The binder covers a largely helical surface of the lysozyme inhibitor LprI N-terminal domain-containing protein from Xenorhabdus szentirmaii, where hydrophobic side chains lie among charged and polar ones. The starting design, a 91-residue minibinder, meets this surface with its first and third helices. All structures and binding changes are computational predictions, not measurements.

Target sequence: MNPIKIMLLSSLFLSASTSYAAFNGKEAEQLEIINHHSEIKLKNLQSRKDKSVAHAITLNPENSALIKELEASWDNMIAKKCLLETIESANTDAEIAEKNGCLIKEYEAEAIYFENMLP

Starting binder sequence: NFLLSVERFAIEMFEFIVEVDDDDDDDDDDDDVDEKIFEKLAELDREINELDNYLRNNRPSTPEEREEYKRAKRLYYILKGQYEMLAWKLD

Predicted starting complex, target first:
Amino acid sequence: MNPIKIMLLSSLFLSASTSYAAFNGKEAEQLEIINHHSEIKLKNLQSRKDKSVAHAITLNPENSALIKELEASWDNMIAKKCLLETIESANTDAEIAEKNGCLIKEYEAEAIYFENMLP
Amino acid sequence: NFLLSVERFAIEMFEFIVEVDDDDDDDDDDDDVDEKIFEKLAELDREINELDNYLRNNRPSTPEEREEYKRAKRLYYILKGQYEMLAWKLD
Repeated sequence: MNPIKIMLLSSLFLSASTSYAAFNGKEAEQLEIINHHSEIKLKNLQSRKDKSVAHAITLNPENSALIKELEASWDNMIAKKCLLETIESANTDAEIAEKNGCLIKEYEAEAIYFENMLP
Repeated sequence: NFLLSVERFAIEMFEFIVEVDDDDDDDDDDDDVDEKIFEKLAELDREINELDNYLRNNRPSTPEEREEYKRAKRLYYILKGQYEMLAWKLD
């Protein structure tokens, strides 16, 4: 029996409703594990994006200021887009999963752009 | 009901992911497990696409429809998370 699952299941059974509560407990357990995994992947993608920008600057140092300005604008767009996409589910475990999914998708696209930037 | 079938699919897929996440020591990593993972990824891709289509075609107009829409979006991100977790196992 996986120790991560044991602790999560125990915390959810106190809801005490009928089969509806048991059903919601399984979904909440899934989301917590998914969110932990997604947060690790998001941190790795943010690091990948940071490295991709540094690489792009090494290939085109004369435009480093413009590259940094593009990165800043892109990161700001990501934050606003992913906030807007999750505003109706705010402060729920589903909102965390939606936001992480959005951030992962957007940071991956940004990292790929700078990785493939031609000198 | 479509969403009930997606909920059942998500629960069964989660149980599969937990089993794959067993503490498998290195020497039993055979091709049969990887092929099952690829099959599950294909199943997930199909369910994700169907749920995406459901979300685009079922815009809510009442409070009850809005709650169902939120439930559907919640399931969508559960399935996307499951896909990512399984795909990571192939790395």

Each mutant is built on the incumbent, the best design so far, and every substitution is in the binder.

The first mutant combines F to T at position 14, in helix 1, with R to Y at position 74, in helix 3, and is predicted to lose heavily on affinity to the starting design. F14 lies against target E29, Q30 and I33, while R74 forms salt bridges with target E27 and D93 and touches L31 and A94. Neutral tyrosine cannot replace those salt bridges, but the mutant has no reliable modelled placement, and the two effects cannot be separated.

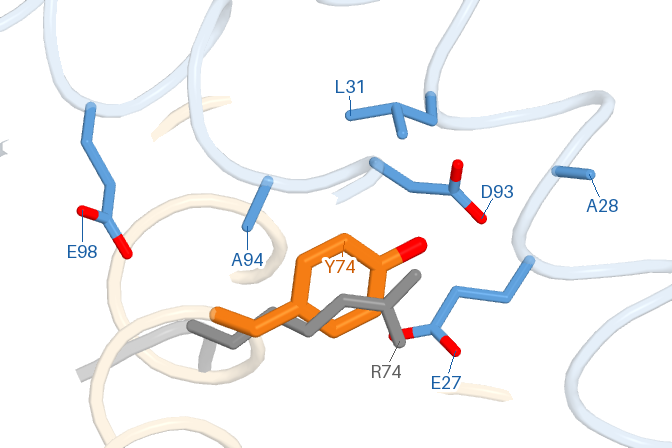
R to Y at position 74 near target E27, L31, D93 and A94, with the old side chain gray, the new one orange and target residues blue. Throughout, dashed lines are the polar contacts of just the one model drawn; some don't hold up in repeat predictions, and the text doesn't count them.

After R to Y at position 74 and M to S at position 85, both in helix 3, the binder is predicted to bind far more loosely. Serine is short and polar where M85 covers target I33, I34 and H37, and again the complex cannot be modelled with confidence. The substitution shared by both mutants suggests that R74 matters, although neither isolates it.

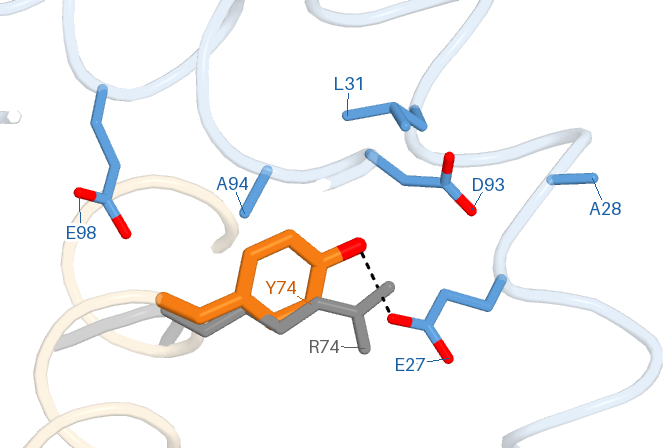
R to Y at position 74, with target E27, A28, L31, D93, A94 and E98.

Against the incumbent, R to H at position 71, in helix 3, is expected to win on binding. The arginine has no lasting contact with the target, whereas histidine hydrogen-bonds to target E27. The shorter side chain may place a donor more conveniently for this carboxylate. H71 is carried forward.

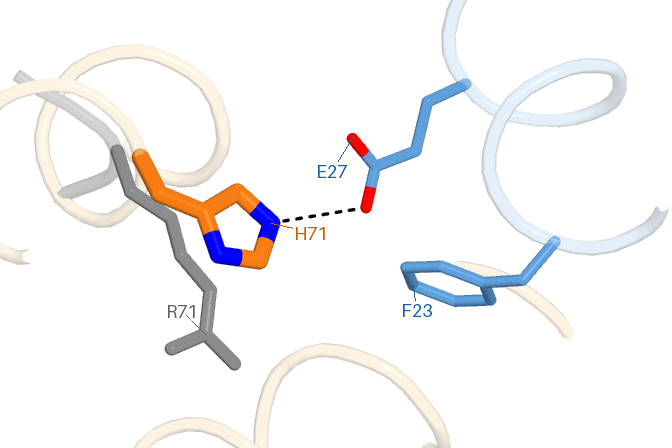
R to H at position 71, with target F23 and E27.

The mutant with E to H at position 7, in helix 1, wins on predicted affinity. E7 puts a negative charge close to target E27; histidine instead hydrogen-bonds to it and rests against target F23. Exchanging repulsion for attraction plausibly explains the gain. Binder K73 and R74 also gain hydrogen bonds to target S89 and N24, respectively, while binder I11 leaves F23. H7 is kept.

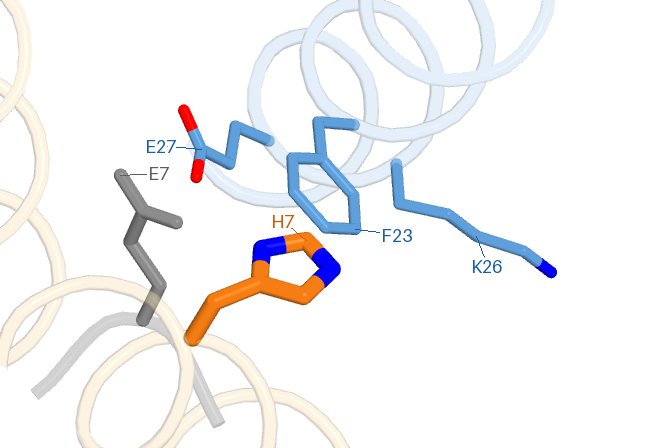
E to H at position 7, with target F23, K26 and E27.

After L to R at position 55, in helix 2, the binder is expected to bind as before. Neither side chain engages the target consistently, so the added charge has no evident partner. The incumbent stands.

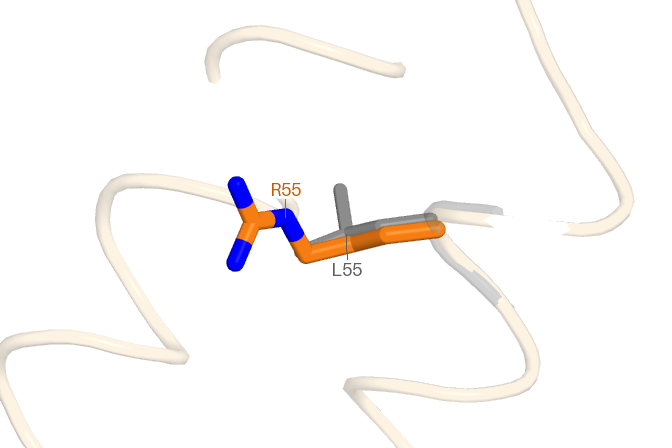
L to R at position 55, with no target residue close enough to draw.

N to D at position 49, also in helix 2, ties on computed binding. Amide and carboxylate alike stay clear of the target, and the substitution is not kept.

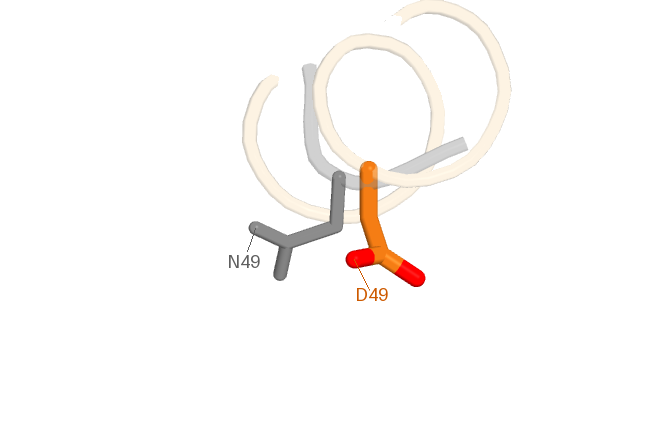
N to D at position 49, with no target residue nearby.

Against the incumbent, the mutant with F to S at position 14 and Y to I at position 77, in helix 3, is predicted to win on affinity. Serine keeps the phenylalanine's contact with target Q30 but gives up I33, which binder M85 picks up. Isoleucine loses the tyrosine's hydrogen bond to target E98, still touches A97 and E98, and adds A94. A compact hydrophobic group may suit these target alanines, though the credit cannot be divided. Both substitutions are kept, so position 14 evidently needs no aromatic ring here.

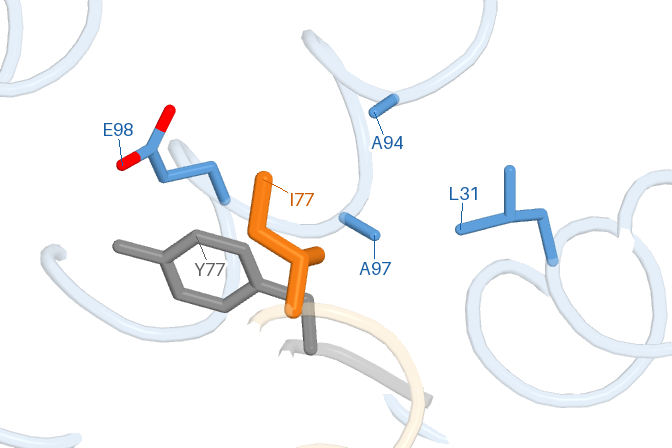
Y to I at position 77, with target L31, A94, A97 and E98.

After A to S at position 10, in helix 1, and W to D at position 88, near the end of helix 3, the binder is predicted to bind more tightly. Serine grazes target E27, where alanine has no regular contact. W88 simply leans on target H37; aspartate retains that contact, adds a hydrogen bond to it and forms a salt bridge with target K41. Charge pairing is the likelier source of the gain, but is not tested alone. Elsewhere, binder R8 and I11 meet target F23, and H71 loses its hydrogen bond to E27. Both substitutions enter the incumbent.

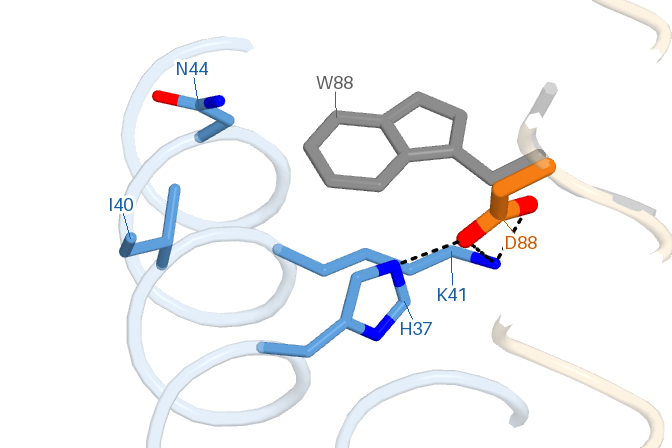
W to D at position 88, with target H37, I40, K41 and N44.

Q to F at position 82, in helix 3, is expected to tie on binding. The ring keeps the glutamine's contact with target Q30 and extends to I34, and binder S10 gains hydrogen bonding to Q30. Binder R8 and I11, however, leave target F23, which may offset these gains. Q82 stays.

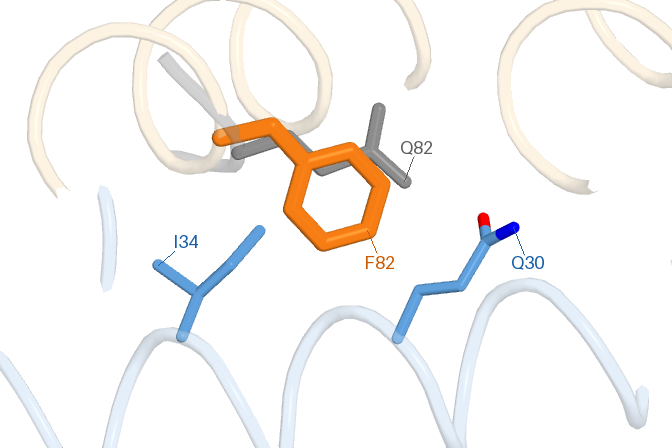
Q to F at position 82, with target Q30 and I34.

The mutant with A to D at position 87 ties on predicted affinity. Although it adjoins binder D88 in helix 3, this position makes no sustained target contact with either side chain, and A87 stays.

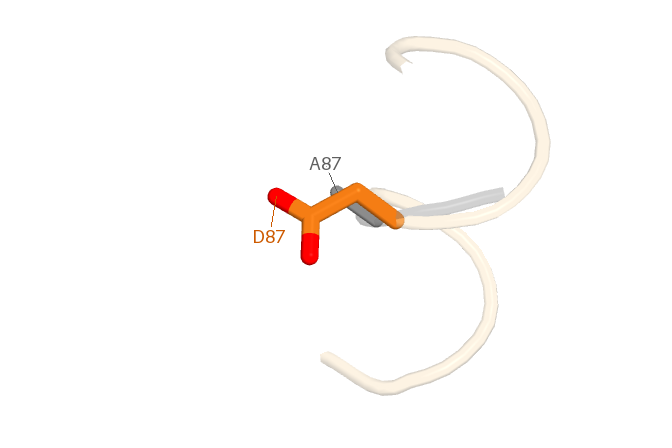
A to D at position 87, with no target residue within drawing range.

After L to R at position 55 together with Q to F at position 82, the binder is predicted to bind more loosely. F82 again reaches target Q30 and I34, but the binder shifts on the target. R55 now brushes target E88, which also pairs with binder R59 and Y69, while binder L4 and H7 leave target F23 and H7 loses its hydrogen bond to E27. Each substitution has tied separately, so the cost may lie in this displacement of helix 1. The pair is dropped.

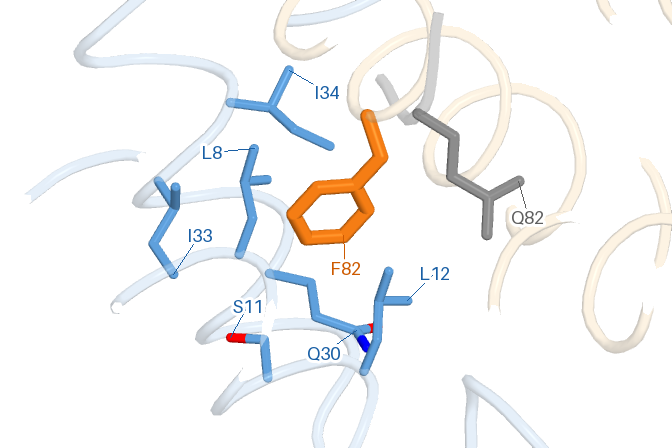
Q to F at position 82, with the old binder laid onto the new pose and target L8, S11, L12, Q30, I33 and I34 drawn.

Against the incumbent, I to N at position 11, in helix 1, with D to V at position 28, in a loop, ties on modelled binding. Asparagine trades the isoleucine's packing against target F23 and K26 for a hydrogen bond to Q30, perhaps an even exchange. Position 28 remains out of contact. Neither substitution is kept.

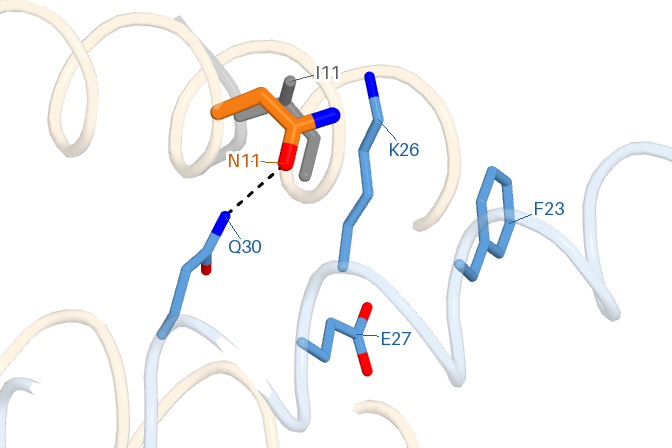
I to N at position 11, with target F23, K26, E27 and Q30.

The mutant with V to L at position 18, in helix 1, and Q to F at position 82 is predicted to tie on affinity. Neither valine nor leucine engages the target, and F82 repeats its earlier trade, reaching target I34 while binder R8 and I11 leave F23. The incumbent is unchanged.

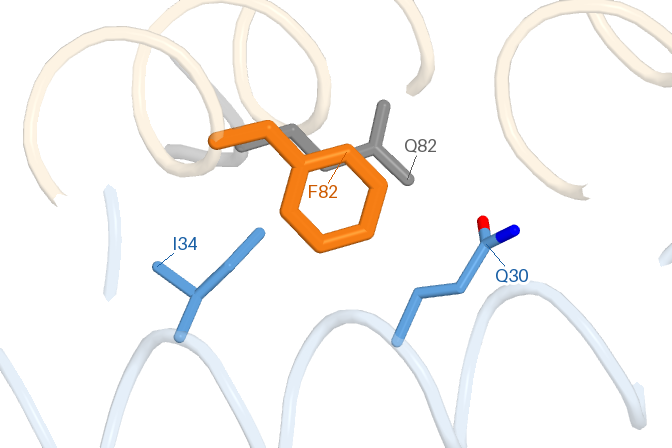
Q to F at position 82, shown beside target Q30 and I34.

After G to K at position 81, in helix 3, the binder is expected to bind far more loosely. Glycine only skims target I34, whereas lysine presses against I34 and A97. Binder K73 loses its salt bridge with target E98, and R8 and I11 leave F23. Despite the added contact, a long, charged side chain probably crowds this hydrophobic spot. G81 is retained.

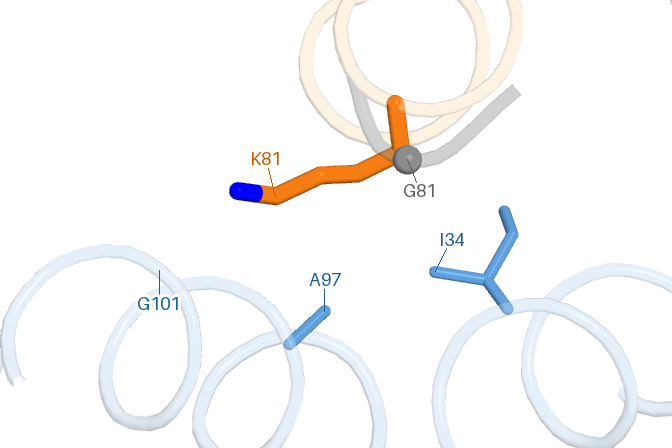
G to K at position 81, with target I34, A97 and G101.

I to T at position 11 with I to L at position 78, in helix 3, loses on computed binding. Threonine gives up target F23 and only grazes K26 and Q30. Leucine keeps the isoleucine's contacts with target E27 and L31 and adds Q30 and I34, while binder Q82 loses Q30. Weaker packing at 11 or a poorer fit at 78 could be responsible; the contacts do not settle which. Both are discarded.

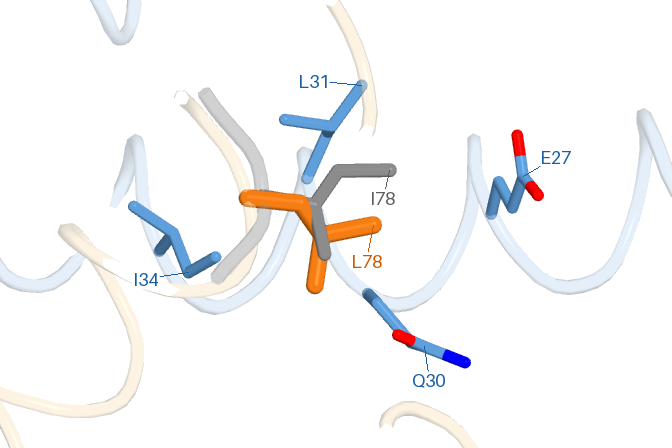
I to L at position 78, with target E27, Q30, L31 and I34.

Against the incumbent, the mutant with I to N at position 78 loses heavily on predicted affinity. Asparagine abandons target E27 and L31 and touches only Q30, and binder R74 loses its hydrogen bond to the backbone of target N24. A polar amide is presumably a poor replacement for hydrophobic packing against L31. I78 stays.

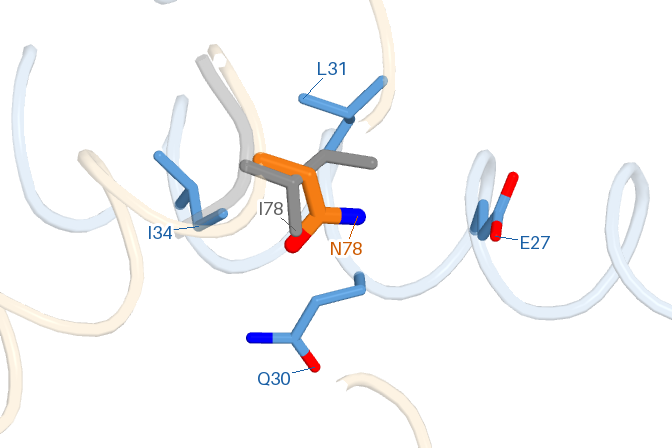
I to N at position 78, with target E27, Q30, L31 and I34.

After L to R at position 55, now made alone on the current incumbent, the binder is predicted to bind as before. The position again has no persistent target contact, and leucine is retained.

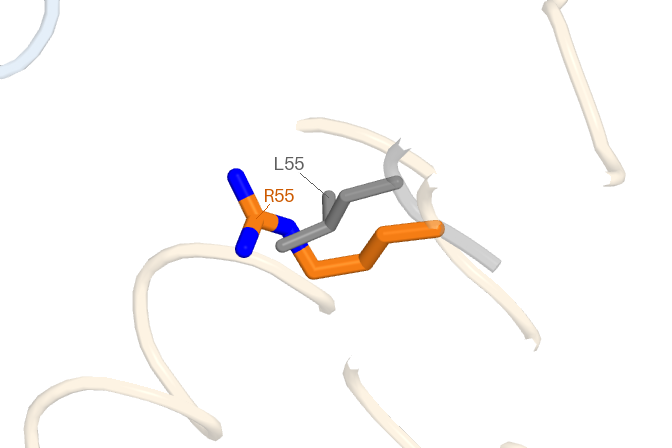
L to R at position 55, with no target residue in range.

The best design overall therefore carries H7, S10, S14, H71, I77 and D88. Its interface is modelled with confidence, and it is predicted to bind far more tightly than the starting design. In this complex, binder H71 touches and hydrogen-bonds to target Y20 rather than its earlier partner, E27.

Final binder sequence: NFLLSVHRFSIEMSEFIVEVDDDDDDDDDDDDVDEKIFEKLAELDREINELDNYLRNNRPSTPEEREEYKHAKRLYIILKGQYEMLADKLD

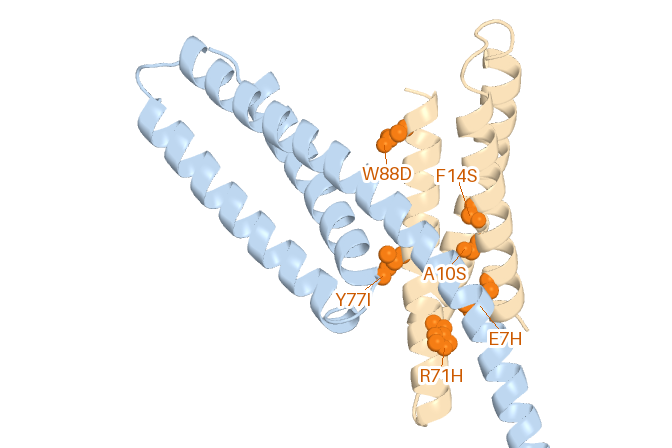
The final complex, with the target pale blue, the binder pale orange and side chains that differ from the start as orange spheres.

The predictions favor a third helix that matches the target's hydrophobic center and charged margins. At the center, they favor binder I78 against target L31, glycine at 81 beside I34, and, as in the best design, I77 over A94 and A97 and M85 over I33, I34 and H37. At the margins, binder R74 pairs with target E27 and D93, K73 with E98, and the acidic E84 and D88 with K41. Histidines at binder positions 7 and 71 supply hydrogen bonds near target F23, around which L4, R8 and I11 gather. Position 14 can be small, and single substitutions at 49, 55, 82 and 87 bring no predicted gain. The predictions argue against an acid at 7, lysine at 81, asparagine at 78, R55 combined with F82 and, less conclusively, tyrosine at 74.